# Mutations at the interface of a nanobody with ribosomal protein uS8

The starting design is a 119-residue nanobody that sits against small ribosomal subunit protein uS8, using all three CDR loops and part of its framework. All structures and outcomes described here are computed, and none comes from an assay.

Target: MLNDPLADALSIIKNAEIRGIHKCIIRPSSKLIGGVLTLLKEKGYLGNFEFVEDGKAGIYQVELLGSINNCGVIKPRYPIKLKEMDKWEARYLPARDFGLLILTTTDGIIAHDEARKKGIGGKLLAYVY

Starting design: EVQLVESGGGLVKPGGSLRLSCAASGFTVSSYMMAWFRQAPGKEREFVSKIARRGLTKYADSVKGRFTISRDNAKNSLYLQMNSLRAEDTAVYYCARFGYSGSLDDIIWGQGTLVTVSS

In silico complex, binder last:
């Protein structure tokens, strides 16, 4: 059923944004999904979200702002070096300084602009714009 | 037929102001995420500002505090008020509409309007 929970989560968010829905439910919760949602809230793509116990792994209730035009996972999770970042940005994002590439790195789940500032690479997880 | 037509560009001195307009036809402006981008000679197109369907706005750091995006649903138009203009703001400015498919090919671009900031 759930072969890629992050992909399912971003698909639910994308479809809810297209429909203009103000709130959606992400099931199940995970540290990975929670980290991505935290980053998206920090970047202004999502509103607040809450973990809610459901007797299993829990869920997130997520406030939608109408700020996401598109999002999705990047498969496979390509390991990328800092110098390759411009190539990947151009492939998934419509313009320079617009949208996010989301990476898992030694410093956690961060956006490509923060990865550039830190001078580190990582593995590509997702895009949002 | 979906069209975006920009206007309001021109020559202005540093510190001056301009108001760009983007007249939309074939769709309702408030039903889509709308944005302004710009492209200086020899450079890549870059983000300037966007307005979400529900009215939330976002600005590039380089223009925050100086530029204001807005829309007028009655005139079906998008605007960019540009204040405190600098030489580095010289570019062709493009209006854009983001589609729902998620493909980059679903973005509709206007033809652009030139803004020149020079003494």
């Amino acid at each position: 059923m759930l072969n890629d929970p992050l992909a399912d989560a971003l698909s639910i968010i994308k479809n809810a944004e297209i429909r203009g829905i103000h709130k959606c439910i992400i099931r199940p919760s995970s540290k990975l999904i929670g980290g991505v949602l935290t980053l998206l809230k920090e970047k202004g793509y999502l509103g607040n979200f809450e973990f809610v116990e459901d007797g299993k792994a829990g869920i997130y209730q997520v406030e939608l702002l109408g700020s996401i035009n598109n999002c999705g996972v990047i498969k496979p999770r390509y390991p990328i070096k800092l110098k390759e970042m411009d190539k990947w940005e151009a492939r998934y994002l419509p313009a320079r300084d617009f949208g996010l590439l989301i990476l898992t790195t030694t410093d956690g789940i961060i956006a490509h602009d923060e990865a550039r500032k830190k001078g580190i690479g990582g593995k590509l997880l997702a895009y949002v714009y | 037929e979906v069209q975006l037509v920009e206007s309001g560009g021109g020559l202005v001195k540093p510190g001056g102001s301009l108001r760009l307009s983007c007249a939309a036809s074939g769709f309702t402006v408030s039903s889509y995420m709308m944005a302004w981008f710009r492209q200086a000679p020899g450079k890549e197109r870059e983000f300037v500002s966007k307005i979400a369907r529900r009215g939330l706005t976002k600005y590039a750091d380089s223009v925050k505090g100086r530029f204001t995006i807005s829309r007028d649903n009655a005139k079906n138009s998008l605007y960019l008020q540009m204040n405190s203009l600098r030489a580095e703001d010289t570019a062709v400015y493009y209006c854009a509409r983001f589609g729902y498919s998620g493909s980059l090919d679903d973005i509709i671009w206007g033809q652009g309007t030139l803004v020149t900031v020079s003494s």

Numbering runs sequentially along each chain, without an antibody scheme. The binder's CDR1 and CDR2 meet target residues Leu64 to Asn69, with CDR2 also reaching Glu17, Ile18 and His22. CDR3 spans target Ile18, Asn69, Pro94 and Tyr129. Both chains have a Phe98, and the target's lies against binder Phe37, Phe47 and Phe98.

Trial 1. M33Q/A52N replaces binder Met33, which rests on target Ser67 and Asn69, and Ala52, which grazes target Gly66 and Ser67. The pair yields a binder predicted to grip more firmly than the starting design, and it becomes the current lead. Gln33 hydrogen-bonds to target Asn69, and Asn52 to target Ser67 and the backbone of Leu65 and Gly66. Pairing with this loop's polar groups probably outweighs contacts lost elsewhere, though neither mutation is tested alone.

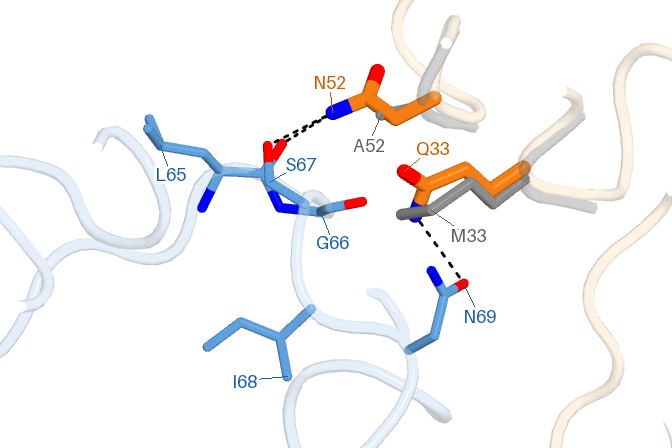
M33Q/A52N, with old side chains in gray, new ones in orange and target Leu65 to Asn69 in blue. The close-ups each come from a single predicted structure, whose polar contacts are dashed; the discussion ignores those that don't recur across predictions.

Trial 2. R54H alters binder Arg54, which lies against target His22 and Leu65 and hydrogen-bonds to the Leu64 backbone. With histidine in place, the design is expected to bind worse than the current lead. His54 keeps only the contact with target His22, probably because it lacks arginine's reach.

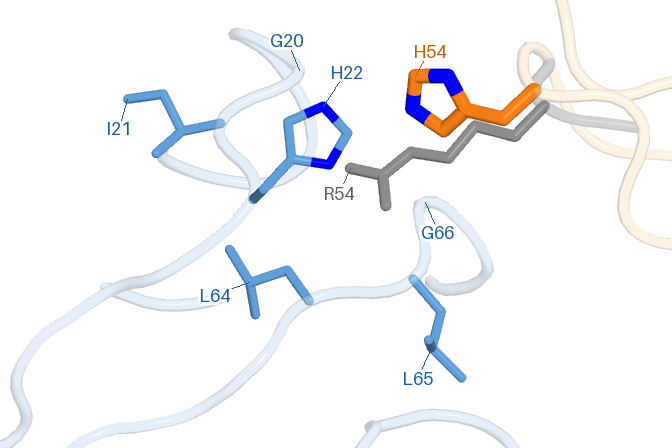
R54H beside target His22, Leu64 and Leu65.

Trial 3. R54S/G102H changes the same arginine and binder Gly102, whose backbone hydrogen-bonds to target Asn70. When both are introduced, the modelled complex is weaker than the current lead's. Ser54 makes no lasting contact, while His102 touches and hydrogen-bonds to target Lys14. Losing the arginine's contacts is a likely cause, but the two effects are not separated.

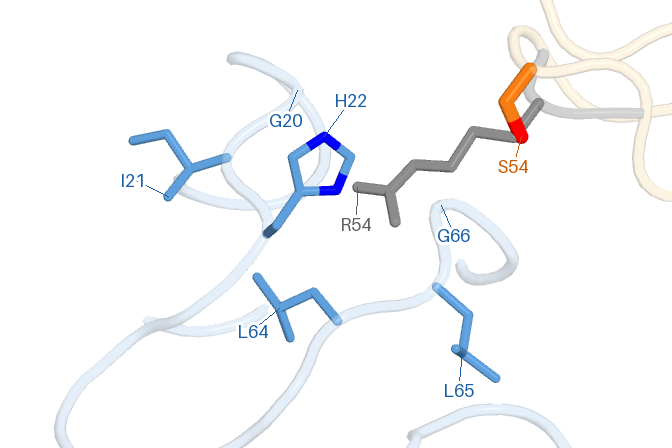
R54S beside target His22, Leu64 and Leu65.

Trial 4. S103F enlarges binder Ser103, which only brushes target Tyr129. This form is predicted to perform about on a par with the current lead and is not kept. The ring merely skims target Asn70 and Tyr129, apparently burying too little surface to matter.

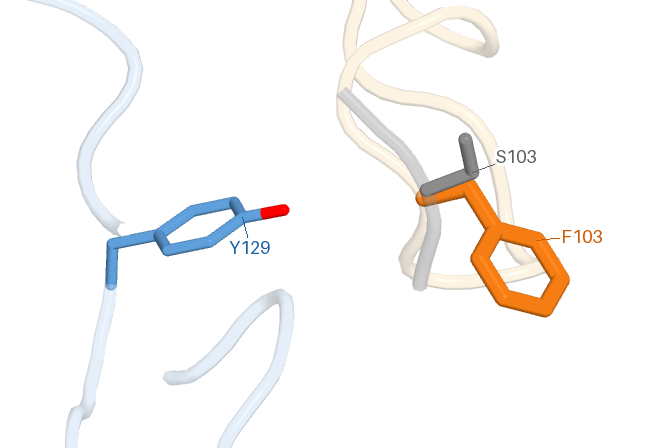
S103F beside target Tyr129.

Trial 5. G102R adds a long, charged side chain at binder Gly102, the backbone partner of target Asn70. Incorporating it leaves predicted affinity about the same, and the current lead stands. Arg102 trades that hydrogen bond for contact with target Lys14, where repulsion between positive charges may cancel any gain from packing.

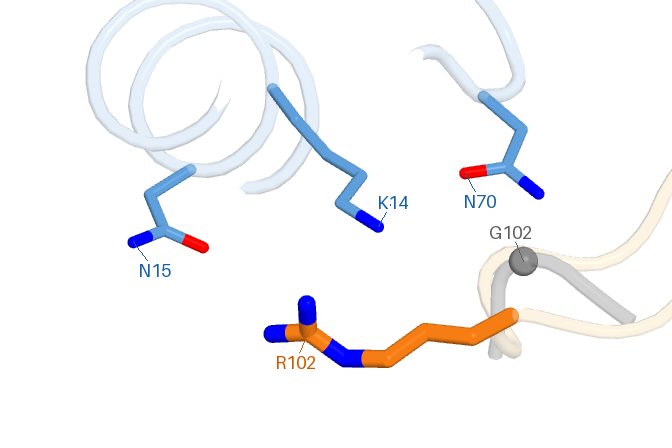
G102R beside target Lys14, Asn15 and Asn70.

Trial 6. S103G removes the side chain of binder Ser103, at the fringe of target Tyr129. The variant is predicted to be a stronger binder than the current lead and replaces it. The Gly103 backbone hydrogen-bonds to target Tyr129, and binder Phe98 regains a contact with that tyrosine lost in trial 1. Glycine's flexibility may let CDR3 settle in a way that serine and phenylalanine do not allow.

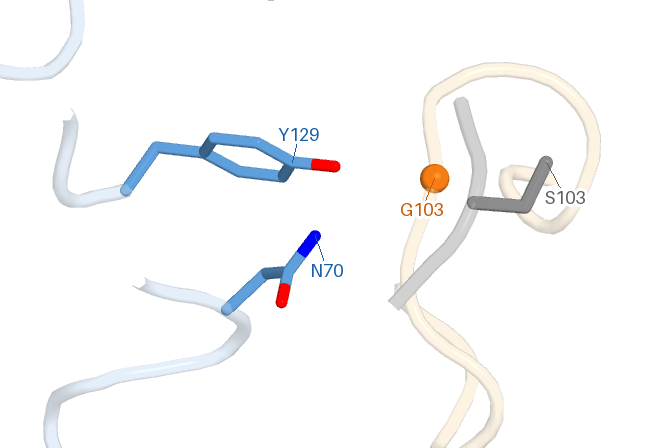
S103G beside target Asn70 and Tyr129.

Trial 7. R54G removes the binder side chain that reaches target His22, Leu64 and Leu65. It yields a binder predicted to grip less firmly than the current lead. Gly54 has no persistent contact, suggesting that flexibility here cannot replace a side chain long enough to span the gap.

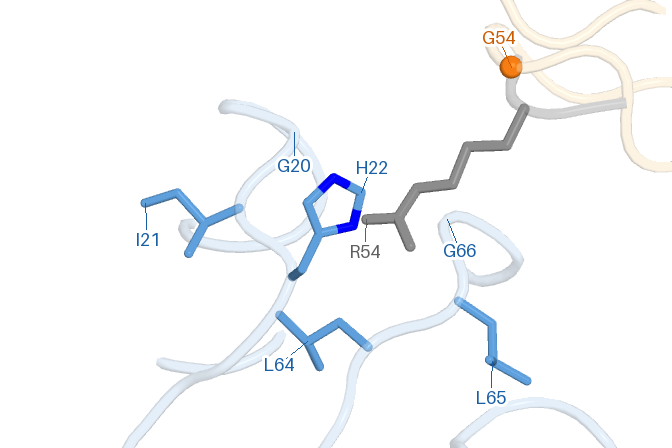
R54G beside target His22, Leu64 and Leu65.

Trial 8. N52R/F98L replaces binder Asn52, hydrogen-bonded to target Leu65 and Ser67, and binder Phe98, seated against target Asn69, Phe98 and Tyr129. With both in place, the design is expected to bind far worse than the current lead. The complex cannot be modelled reliably, so no contacts explain the result. Arginine might crowd the target loop, and leucine might underfill the aromatic site.

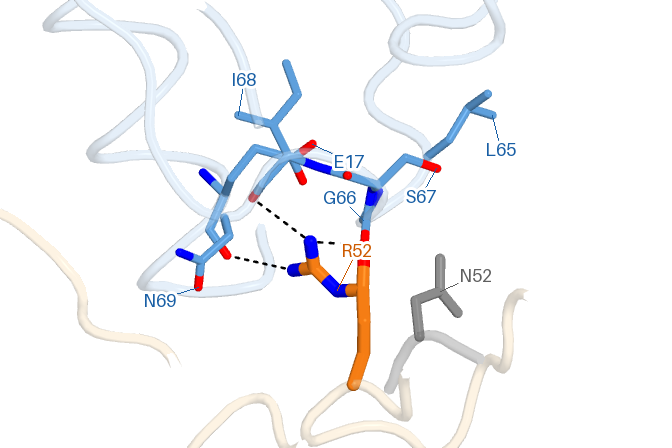
N52R beside target Glu17 and Leu65 to Asn69.

Trial 9. R54H returns, now alongside Gly103, with binder Arg54 still touching target His22, Leu64 and Leu65 beforehand. When it is introduced, the computed complex is weaker than the current lead's. His54 again reaches only target His22, and a new backbone hydrogen bond from binder Leu104 to target Tyr129 apparently does not compensate.

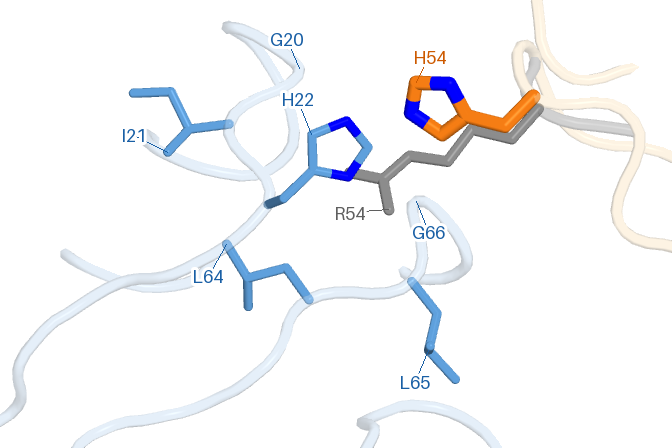
R54H beside target Gly20 to His22 and Leu64 to Gly66.

Trial 10. F98G removes the binder ring that sits among target Asn69, Phe98 and Tyr129. This form is predicted to perform far worse than the current lead. Gly98 scarcely reaches target Asn69, binder Gly103 loses its bond to target Tyr129, and binder Leu104 leaves target Pro94 and Tyr129. The ring probably both covers a hydrophobic patch and positions the rest of CDR3.

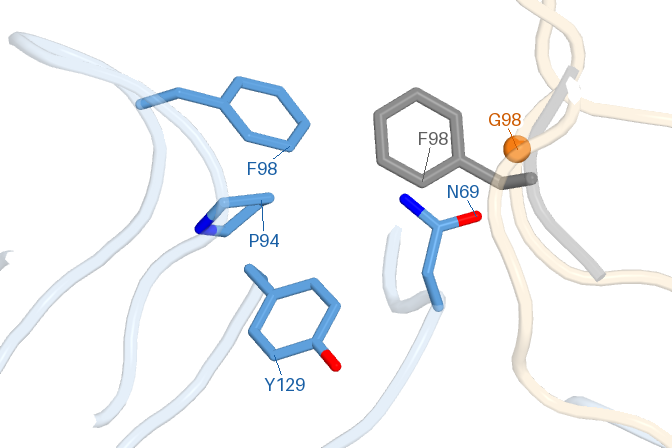
F98G beside target Asn69, Pro94, Phe98 and Tyr129.

Trial 11. Y100F takes the hydroxyl from binder Tyr100, which leans on target Ile18. Incorporating it leaves computed affinity essentially unchanged, so the current lead stays. Phe100 keeps the contact, which suggests that the ring suffices in this pose.

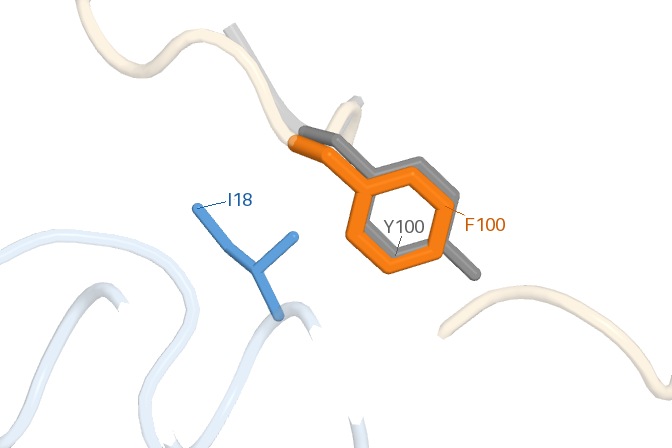
Y100F beside target Ile18.

Trial 12. K58S/Y100F combines that change beside target Ile18 with shortening binder Lys58, which hydrogen-bonds to the target Lys43 backbone. The variant is predicted to be neither clearly stronger nor weaker than the current lead and is not kept. Ser58 loses contact, Phe100 stays on target Ile18, and binder Leu104 gains a backbone bond to target Tyr129. The lysine's bond may be worth little, or its loss may be offset.

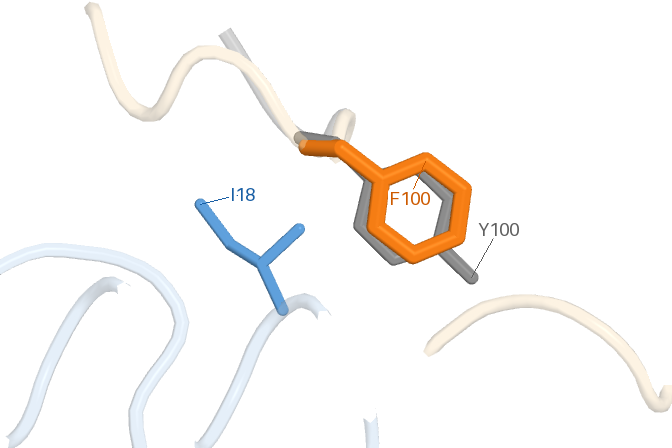
Y100F, from the K58S/Y100F pair, beside target Ile18.

Trial 13. Q33M/F98W reverts binder Gln33, hydrogen-bonded to target Asn69, and enlarges binder Phe98, which touches target Asn69, Phe98 and Tyr129. The pair yields a binder predicted to grip far less firmly than the current lead. Met33 rests on target Ser67 and Asn69 without the hydrogen bond. Trp98 keeps the ring's partners and adds target Pro94, but binder Ile107 loses that proline and Gly103 its bond to target Tyr129. The larger ring may displace its neighbours, although its effect is not isolated.

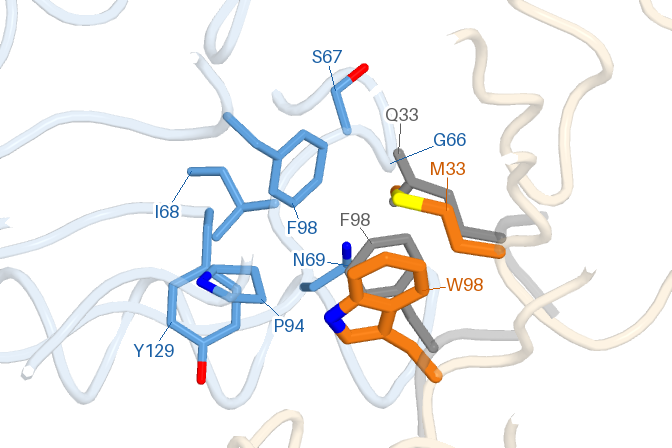
Q33M/F98W beside target Ser67, Asn69, Pro94, Phe98 and Tyr129.

Trial 14. Q33Y substitutes a ring for binder Gln33, which touches and hydrogen-bonds to target Asn69. With tyrosine in place, the design is expected to bind far worse than the current lead. Tyr33 presses on target Ile68 and Asn69, while binder Asn52 loses its bonds to target Leu65 and Ser67, and binder Arg54 leaves that leucine. Despite some contacts gained in CDR3, the added bulk seems to disturb the fit of CDR2.

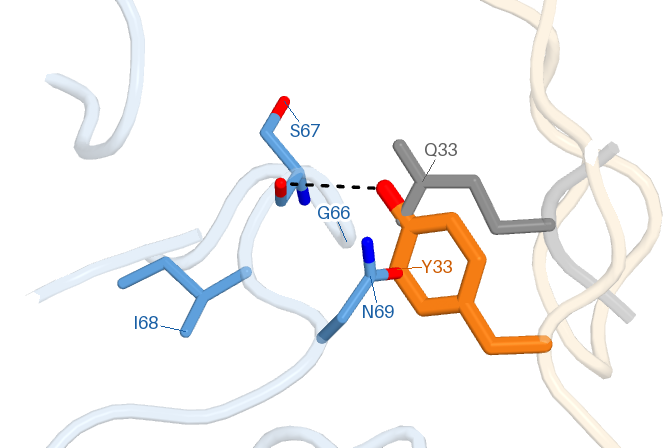
Q33Y beside target Gly66 to Asn69.

Trial 15. S101G trims binder Ser101, which has only glancing contact with target Lys14. When it is introduced, the modelled complex is tighter, and this design becomes the current lead. Gly101 hydrogen-bonds to target Asn69, backbone to backbone. Binder Tyr100 gains a bond to the target Gly66 backbone, and binder Phe47 and Phe98 reach target Asp97 and Pro94, respectively. Glycine probably permits a reseating that outweighs the hydrogen bonds lost by binder Gln33, Lys50 and Gly103.

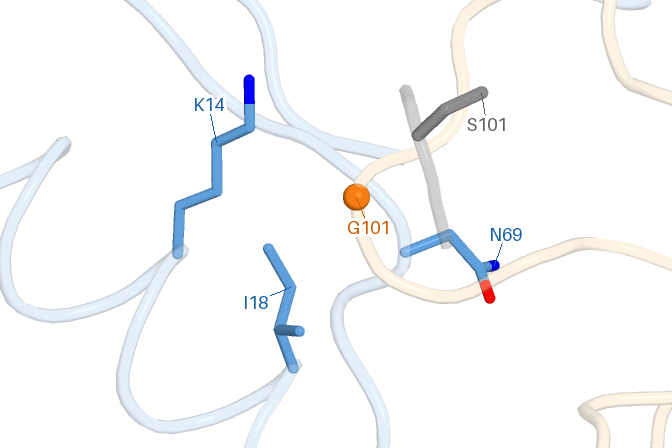
S101G beside target Lys14, Ile18 and Asn69, with the old binder laid onto the new pose.

Trial 16. R54Y/Y100E replaces binder Arg54, on target His22, Leu64 and Leu65, and binder Tyr100, now on target Ile18, Gly66 and Ile68. This form is predicted to perform worse than the current lead. Tyr54 lies against target His22, Leu65 and Gly66 and bonds to the backbone of Gly20 instead of Leu64. Glu100 retains only target Ile18. Losing either the arginine or the ring at position 100 could explain the result, despite hydrogen bonds gained by binder Gln33 and Gly101.

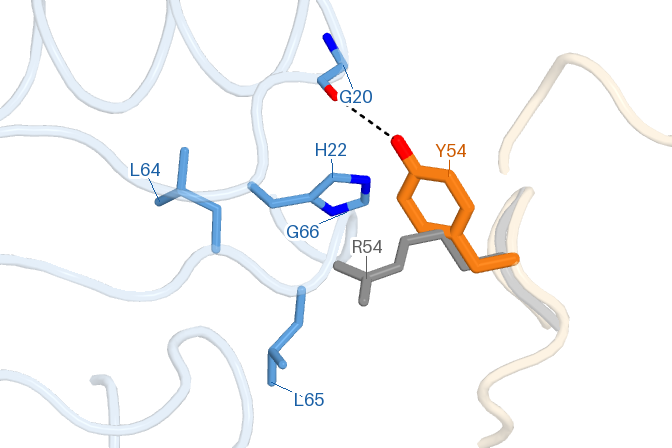
R54Y beside target Gly20, His22 and Leu64 to Gly66.

The best design carries M33Q/A52N/S101G/S103G. It is predicted to bind far better than the starting design, and its interface is modelled with confidence.

Final design: EVQLVESGGGLVKPGGSLRLSCAASGFTVSSYQMAWFRQAPGKEREFVSKINRRGLTKYADSVKGRFTISRDNAKNSLYLQMNSLRAEDTAVYYCARFGYGGGLDDIIWGQGTLVTVSS

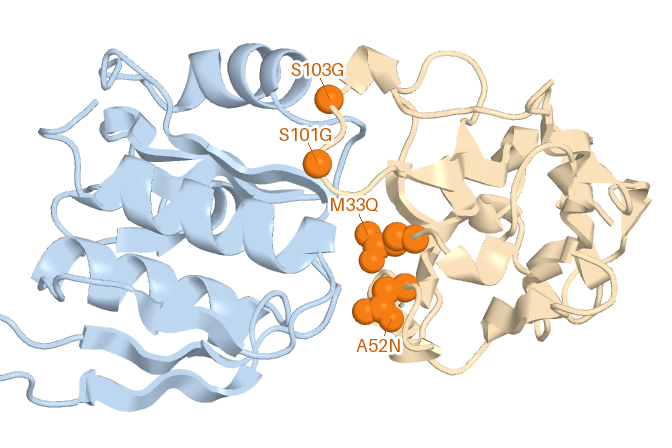
The final complex, with the target in pale blue, the binder in pale orange and side chains that differ from the start as orange spheres.

The predictions favor a binder that covers the target's hydrophobic surface around Pro94, Phe98 and Tyr129. Phenylalanine is preferred at binder position 98, accompanied by Phe37, Phe47, Leu104 and Ile107, which no trial varies. Along the target's Leu64 to Asn69 stretch, they favor the binder amides Gln33 and Asn52 together, plus the long side chain of Arg54. In CDR3 they favor glycine at 101 and 103, with the loop's backbone hydrogen-bonding to target Asn69, Asn70 and Tyr129. An aromatic ring at binder position 100 appears to suit target Ile18, though phenylalanine is tested only before the tyrosine gains its hydrogen bond.

On the binder, the predictions argue against shortening Arg54, removing the ring at 98 or placing tyrosine at 33, and against the pairs N52R/F98L, Q33M/F98W and R54Y/Y100E. Larger side chains at 102 and 103 bring no predicted gain.